Target: prephenate dehydrogenase from Alteromonadaceae (the sequence may be a single domain of it).

Target sequence: MDKTKLIEQIQENLKDIYHKAIDADTVIQQQQEQGKAKYTELFKDSLFKAKDRQFLPYVEELASDLVLLQESQDDEHFVTQLKVMVAKLEQIHGLLANFKQLTR

Starting nanobody: QVQLQESGGGLVQAGGSLRLSCAASGSVSGALSMTWYRQAPGKQREWVATMILGSILDYASSVEGRFTLSRDNAKNTVYLQMNSLKPEDTAVYYCNLFQRGADYWGQGTQVTVSS

Modelled complex:
Amino acid sequence: MDKTKLIEQIQENLKDIYHKAIDADTVIQQQQEQGKAKYTELFKDSLFKAKDRQFLPYVEELASDLVLLQESQDDEHFVTQLKVMVAKLEQIHGLLANFKQLTR
Amino acid sequence: QVQLQESGGGLVQAGGSLRLSCAASGSVSGALSMTWYRQAPGKQREWVATMILGSILDYASSVEGRFTLSRDNAKNTVYLQMNSLKPEDTAVYYCNLFQRGADYWGQGTQVTVSS
């Protein structure tokens, strides 16, 4: 397993999500200022510790998770952490795509 | 709810090539985080190669440069192209799909490499 190459590819995935999250959060803020926003969490049942109406806190949690993944020295612990990150990445990619579809 | 089907195994001489397929059906998310494992007789199951979120690729050092992952988006299928095969690649090859926090396993396909 080339951990360095894998982490670099995950970092590129997070950069993409970061840009999409900033764009989505701009829309959420505009809707809130217009009194149109619902006051619910973005995820009802999520793997994230974050609970927020905006996307950026979830992306920041993933960035923190990546730092911990980079610090993992045990292969079994690395794989376990990686699986949690992959599941979270799947969730946030799905939510961002759905949000973009609903708000275009 | 998800079914996996491996195919493409067989008997091949050392130095030859095979292409394995892992096709997913049912409630597939489309993210295609799929992993190939192999198990030789009397040995522990061994990680071979992983595709994460349809694009992130990683390989065991024993197969890097010889094995290549690819996918067909329309068919929810991941391929393992195996070149320069060696007798030590002889094993049952299993695919795993990881989605929504759960692992799904195929039944396996036999690869036999003769010297």

Every structure and every outcome below was computed by a model, and none was measured in an experiment.

## Design 1: S33I

S33, counting sequentially along the binder, sits in CDR1. In the parent it made only slight contact with the target's V86. The mutation replaced a small polar side chain with a larger, greasy one.

The predicted affinity conferred by S33I trailed that of the parent, which was kept. The model gave I33 no reliable placement. The likely problem was bulk and lost polarity at a spot with little contact to build on.

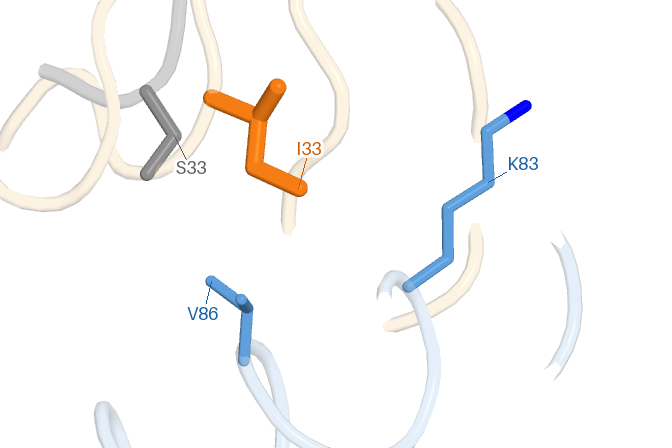
Close-up of S33I, with the old side chain in gray, the new one in orange and the target's K83 and V86 in blue. Dashes in these pictures mark polar contacts in a single prediction; the text follows the consensus of the predictions, so the two can differ.

## Design 2: A31P

A31, also in CDR1, lay at the edge of the target's E90 and added little contact. The mutation put a proline there.

Introduced into this binder, A31P was predicted to be a setback for binding, so the parent stayed. P31 could not be placed with confidence. Proline stiffens a backbone, which may have disturbed the loop.

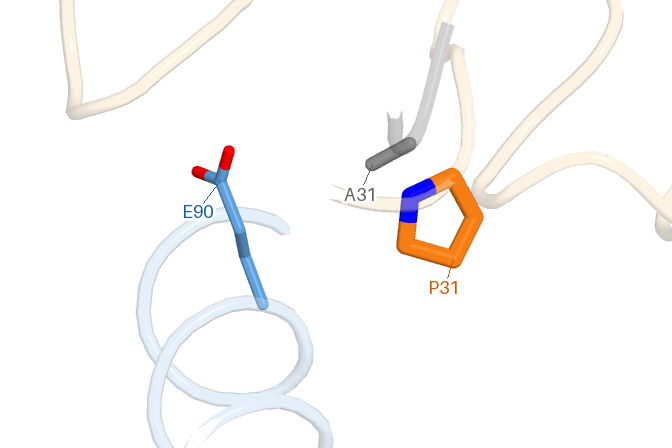
Close-up of A31P beside the target's E90.

## Design 3: F98Y

F98 in CDR3 rested against the target's K83, V86 and A87. Tyrosine keeps the aromatic ring and adds a hydroxyl.

F98Y, compared with the parent, was predicted to roughly preserve affinity for the target, and it was not carried forward. The binder settled in a different pose, with Y98 against the target's L56. An aromatic ring can evidently find a greasy partner in either place, which may be why little changed.

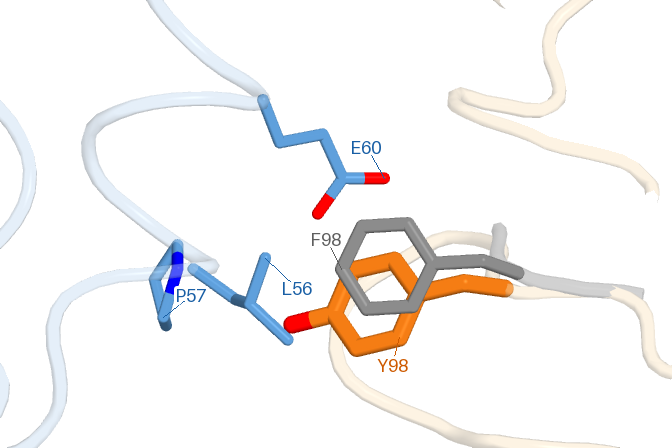
Close-up of F98Y, with the old binder laid onto the new pose and the target's L56, P57 and E60 drawn.

## Design 4: I56V + Y59F

Both residues are in CDR2. I56 packed against the target's Q9 and I10, while Y59 just grazed M1. One mutation trimmed a greasy side chain and the other removed a hydroxyl.

Versus the parent, the I56V + Y59F variant was probably the weaker binder, and the parent stayed. Neither new residue had a dependable position. Valine's smaller size may have left I10 less well covered, but the pair could not say which mutation mattered.

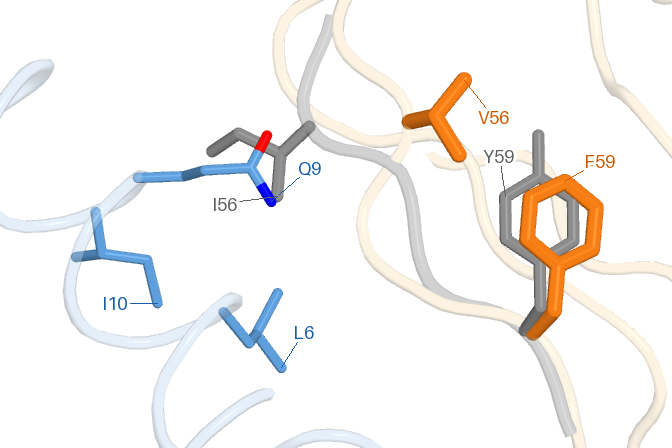
Close-up of I56V and Y59F, with the variant laid onto the earlier pose and the target's L6, Q9 and I10 drawn.

## Design 5: L53E + I56F

L53 in CDR2 lay against the target's L89 and E90, and I56 covered Q9 and I10. The mutations placed an acid at 53 and a bulkier aromatic at 56.

The modeled complex suggested that L53E + I56F, versus the parent, loosened binding to the target. The parent was retained. No trustworthy contacts emerged for either residue. An acid near the target's acidic E90 would be expected to repel it, though F56 may have contributed to the loss.

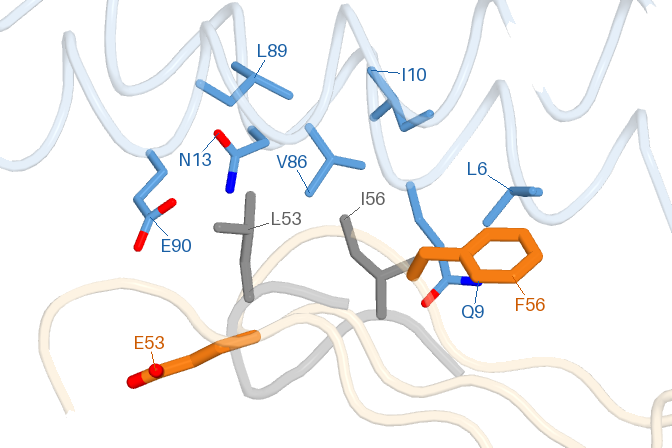
Close-up of L53E and I56F, with the variant laid onto the earlier pose and the target's L6, Q9, I10, N13, V86, L89 and E90 drawn.

## Design 6: G30N + F98Y

G30 in CDR1 had no lasting contact with the target. F98 packed against K83, V86 and A87. Here F98Y was tried again, now with a polar side chain at 30.

Summary line: G30N + F98Y and predicted binding to the target. Direction: none, or close to it. The parent stayed. The pose changed again, with Y98 against the target's L56 and E60, and N30 still touched nothing steadily. A residue that reaches no target atoms has little chance to help.

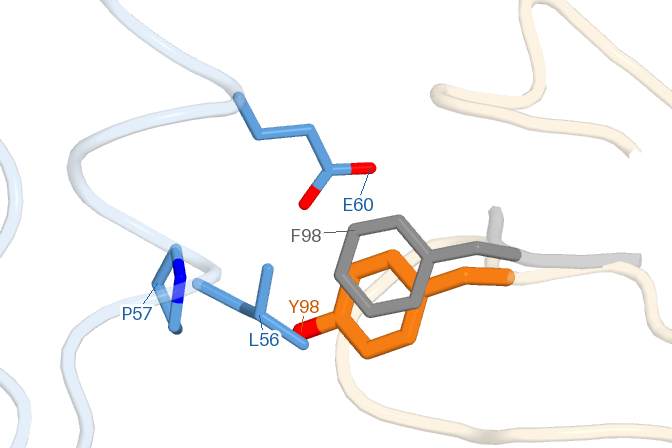
Close-up of F98Y from the pair, with the old binder laid onto the new pose and the target's L56, P57 and E60 drawn.

## Design 7: D58E + F98Y

D58 in CDR2 packed on the target's M1, and its side chain hydrogen-bonded to the backbone of D2. Glutamate keeps the charge but is longer. F98, against K83, V86 and A87, again became tyrosine.

The predicted affinity conferred by D58E + F98Y trailed that of the parent, which was kept. Neither residue was placed reliably. F98Y alone had been about neutral, so suspicion fell on the longer acid, without proof.

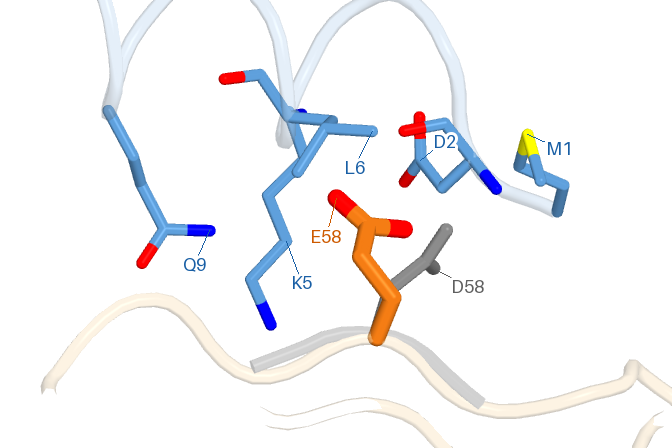
Close-up of D58E, with the variant laid onto the earlier pose and the target's M1, D2, K5, L6 and Q9 drawn.

## Design 8: G101S

G101 in CDR3 came only lightly against the target's A87. Serine adds a small polar side chain.

Introduced into this binder, G101S was predicted to be a setback for binding, and the parent stayed. S101 had no certain position. Glycine is the smallest and most flexible residue, so even a modest addition may have crowded or stiffened the loop.

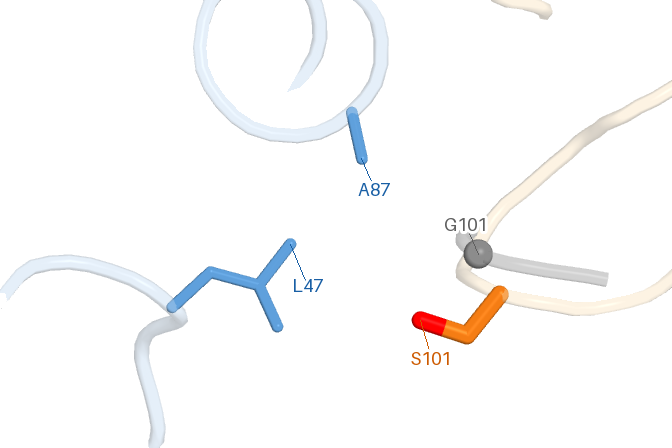
Close-up of G101S, with the variant laid onto the earlier pose and the target's L47 and A87 drawn.

## Design 9: I52L

I52 in CDR2 packed against the target's V86. Leucine is equally greasy and the same size, but branches differently.

I52L, compared with the parent, was predicted to reduce affinity for the target, and it was not kept. L52 lacked a confident placement. Since size and polarity were unchanged, shape is the remaining suspect, but the contacts did not settle it.

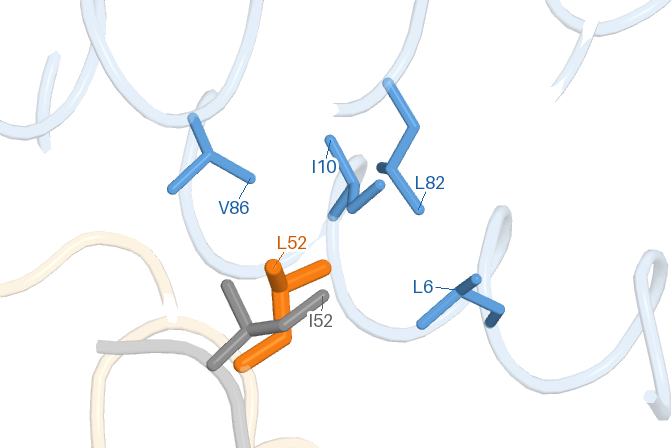
Close-up of I52L, with the variant laid onto the earlier pose and the target's L6, I10, L82 and V86 drawn.

## Design 10: L53H + R100Y

L53 covered the target's L89 and E90. R100 in CDR3 reached E90 through a backbone hydrogen bond. The mutations brought in histidine and tyrosine.

Versus the parent, the L53H + R100Y variant was probably the weaker binder, so the parent remained. Neither new side chain could be positioned with confidence. Histidine is more polar than leucine and suits a greasy contact less well, but R100Y may share the blame.

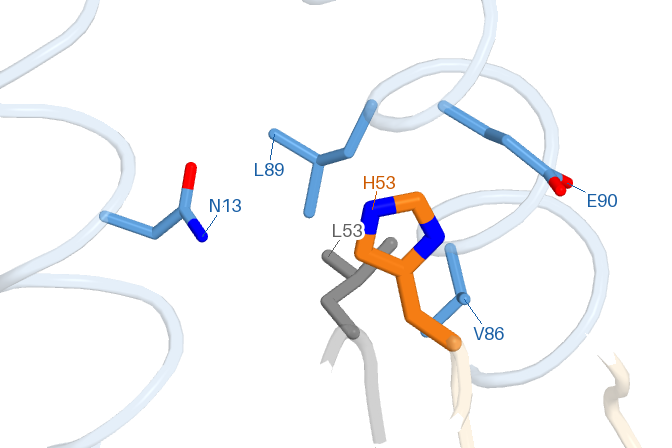
Close-up of L53H with the target's N13, V86, L89 and E90 drawn.

## Design 11: I56V

This design tested I56V by itself. I56 still packed on the target's Q9 and I10.

The modeled complex suggested that I56V, versus the parent, loosened binding to the target, and the parent stayed. V56 was not placed securely. The smaller side chain alone was enough for a predicted loss, consistent with a need for isoleucine's full size.

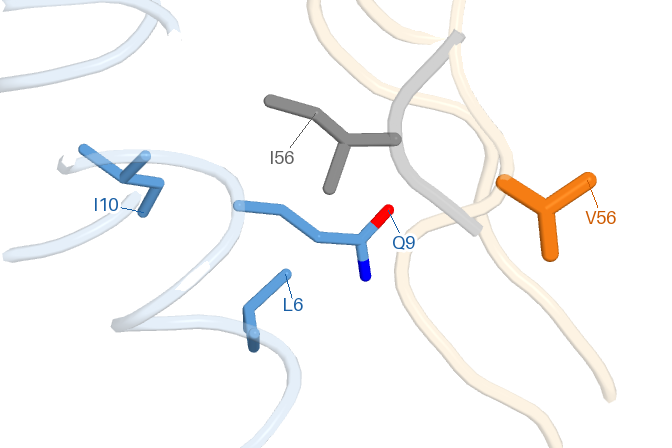
Close-up of I56V, with the variant laid onto the earlier pose and the target's L6, Q9 and I10 drawn.

## Design 12: I56K + R100N

I56 again started against Q9 and I10, and R100 held its backbone hydrogen bond to the target's E90. The mutations put a charged chain at 56 and a shorter, neutral one at 100.

Summary line: I56K + R100N and predicted binding to the target. Direction: downward. The parent was kept. Neither residue gave a reliable contact. Lysine's charge is a poor match for I10, though the share owed to R100N is unknown.

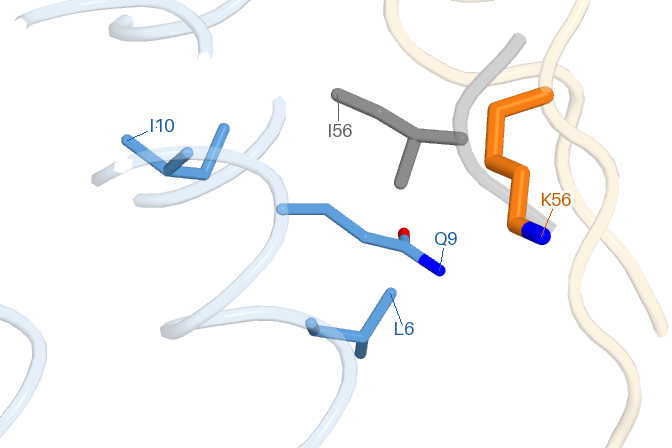
Close-up of I56K with the target's L6, Q9 and I10 drawn.

## Design 13: T35W + F98Y

T35 in CDR1 had no steady target contact, and F98 lay on K83, V86 and A87. The pair introduced a large aromatic at 35 and tyrosine at 98.

The predicted affinity conferred by T35W + F98Y far exceeded that of the parent, and this design became the new parent. The pose shifted. W35 packed on the target's M1, V79, L82 and K83, and Y98 on K83, V84 and A87. L32 and S33 gained hydrogen bonds to E90, while those from S29 and R100 were lost, as was I56's contact with I10. F98Y alone had been neutral, so the gain probably needed W35's broad greasy surface, with or without help from Y98.

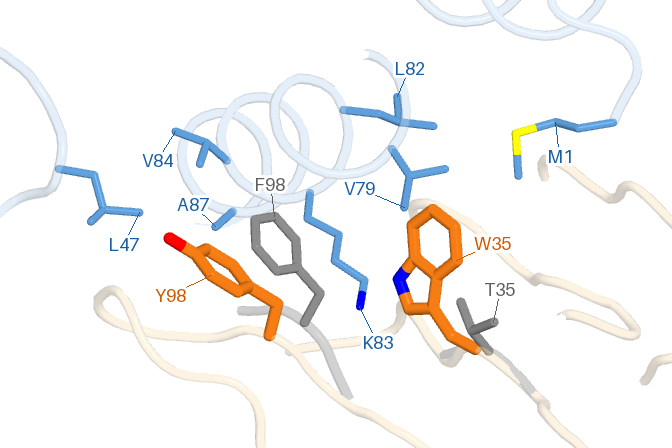
Close-up of T35W and F98Y, with the old binder laid onto the new pose and the target's M1, L47, V79, L82, K83, V84 and A87 drawn.

## Design 14: I56Y + D58G

In the new parent, I56 packed on the target's Q9. D58 packed on L6 and hydrogen-bonded through its side chain to the backbone of D2. The mutations enlarged 56 and stripped 58 of its side chain.

Introduced into this binder, I56Y + D58G was predicted to be a setback for binding, and the parent stayed. Y56 took over the hydrogen bond to D2 and packed on L6 and Q9, but G58 touched nothing steadily and L57 lost its backbone hydrogen bond to K5. Losing the acid may have cost more than the tyrosine returned.

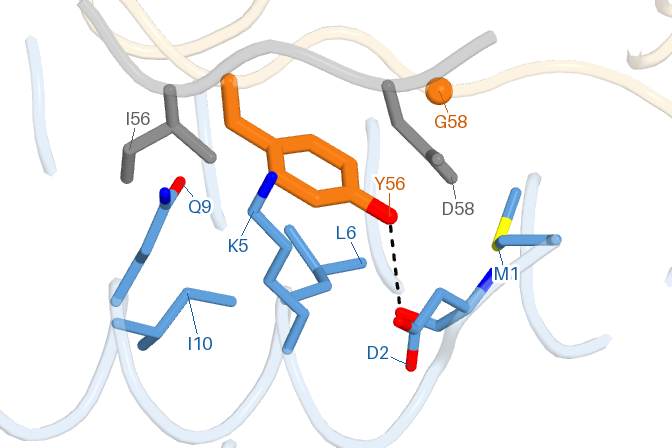
Close-up of I56Y and D58G with the target's M1, D2, K5, L6, Q9 and I10 drawn.

## Design 15: G30N

G30 still had no steady contact with the target, and this design changed it alone.

G30N, compared with the parent, was predicted to roughly preserve affinity for the target, and it was not carried forward. N30 made no steady contact either, which fits the lack of effect.

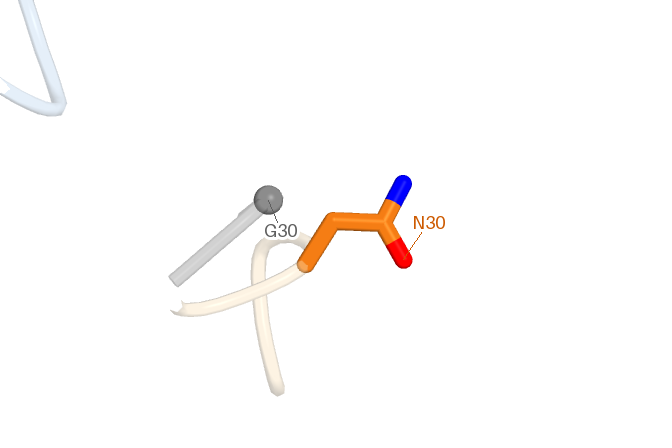
Close-up of G30N, where no target residue is close enough to be drawn.

## Design 16: D58E

D58 packed on the target's L6 and bonded to the backbone of D2. This design lengthened the acid without any partner mutation.

Versus the parent, the D58E variant was probably the weaker binder, so the parent was kept. E58 retained both contacts and added M1, and Y37 gained a hydrogen bond to K83. However, L53 lost its packing on N13, and L57 its backbone hydrogen bond to K5. The longer side chain may have disturbed its neighbors.

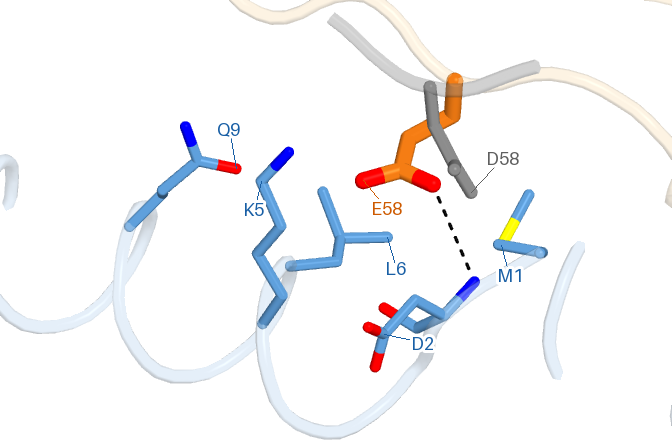
Close-up of D58E with the target's M1, D2, K5, L6 and Q9 drawn.

## Design 17: W35T + Y98R

W35 packed on the target's M1, V79, L82 and K83, and Y98 on K83, V84 and A87. The mutations restored threonine at 35 and put arginine at 98.

The modeled complex suggested that W35T + Y98R, versus the parent, greatly loosened binding to the target. The parent stayed. Neither replacement had a dependable pose. Two aromatic surfaces were gone, and arginine's positive charge would be unwelcome near K83, but the two effects could not be separated.

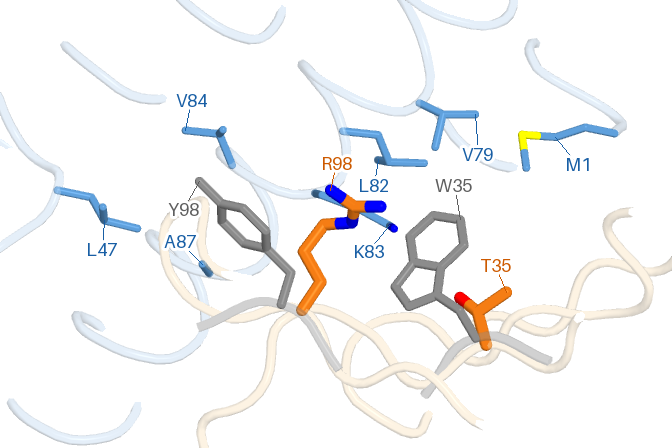
Close-up of W35T and Y98R, with the variant laid onto the earlier pose and the target's M1, L47, V79, L82, K83, V84 and A87 drawn.

## Design 18: I52L

I52 now packed on the target's L82 and V86. The same swap had been tried in the starting binder, before W35 and Y98 were present.

Summary line: I52L and predicted binding to the target. Direction: upward. This design became the new parent. L52 packed on the same two residues, so the listed contacts did not explain the gain. Leucine's different branching may suit the shifted pose better.

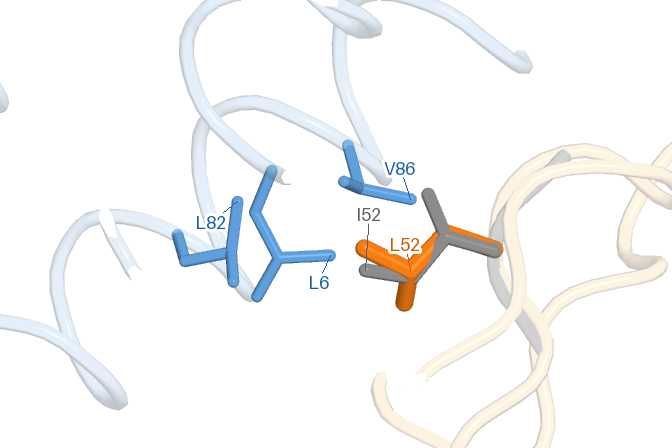
Close-up of I52L with the target's L6, L82 and V86 drawn.

## The best design

The best design carried T35W, F98Y and I52L, and was predicted to bind far better than the start.

Final sequence: QVQLQESGGGLVQAGGSLRLSCAASGSVSGALSMWWYRQAPGKQREWVATMLLGSILDYASSVEGRFTLSRDNAKNTVYLQMNSLKPEDTAVYYCNLYQRGADYWGQGTQVTVSS

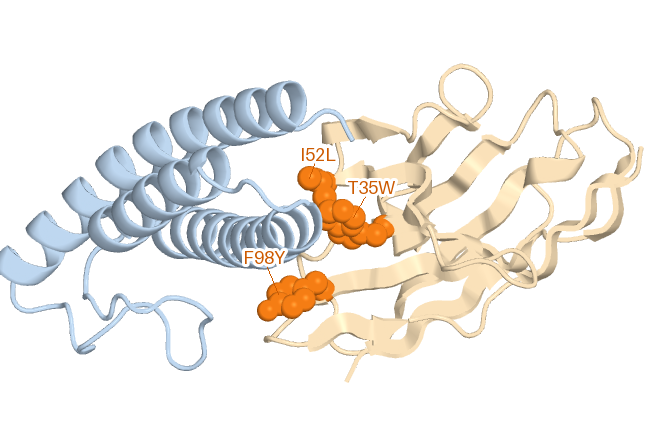
The whole final complex, with the target in pale blue, the binder in pale orange and the side chains that differ from the start as orange spheres.

## What this target wants from a binder

The predictions favored a broad aromatic and greasy surface, framed by a few well-placed polar contacts. W35 covered the target's M1, V79, L82 and K83, and Y98 lay beside it on K83, V84 and A87. Tyrosine at 98 brought no gain without W35, and W35 was never tested without Y98.

In CDR2, positions 52, 53 and 56 favored greasy side chains. Leucine at 52 helped only after the pose had shifted, so its value depends on context. At 53, both polar replacements came in losing pairs. At 56, valine lost on its own, while phenylalanine, lysine and tyrosine lost in company, so isoleucine is the safest choice.

D58 favored an acid of exactly aspartate's length, since glutamate lost even when it kept the bond to D2. S33 is best left small and polar: in the final model it hydrogen-bonded to the target's E90. D103 kept its salt bridge with K83 throughout the confident models of the start and final designs.

The predictions advise against proline at 31, a side chain at 101, and an acid at 53 near E90. They also give reason to be wary of positive charge at 98 near K83, though that was tested only alongside the loss of W35. Position 30 touched nothing and offered little either way.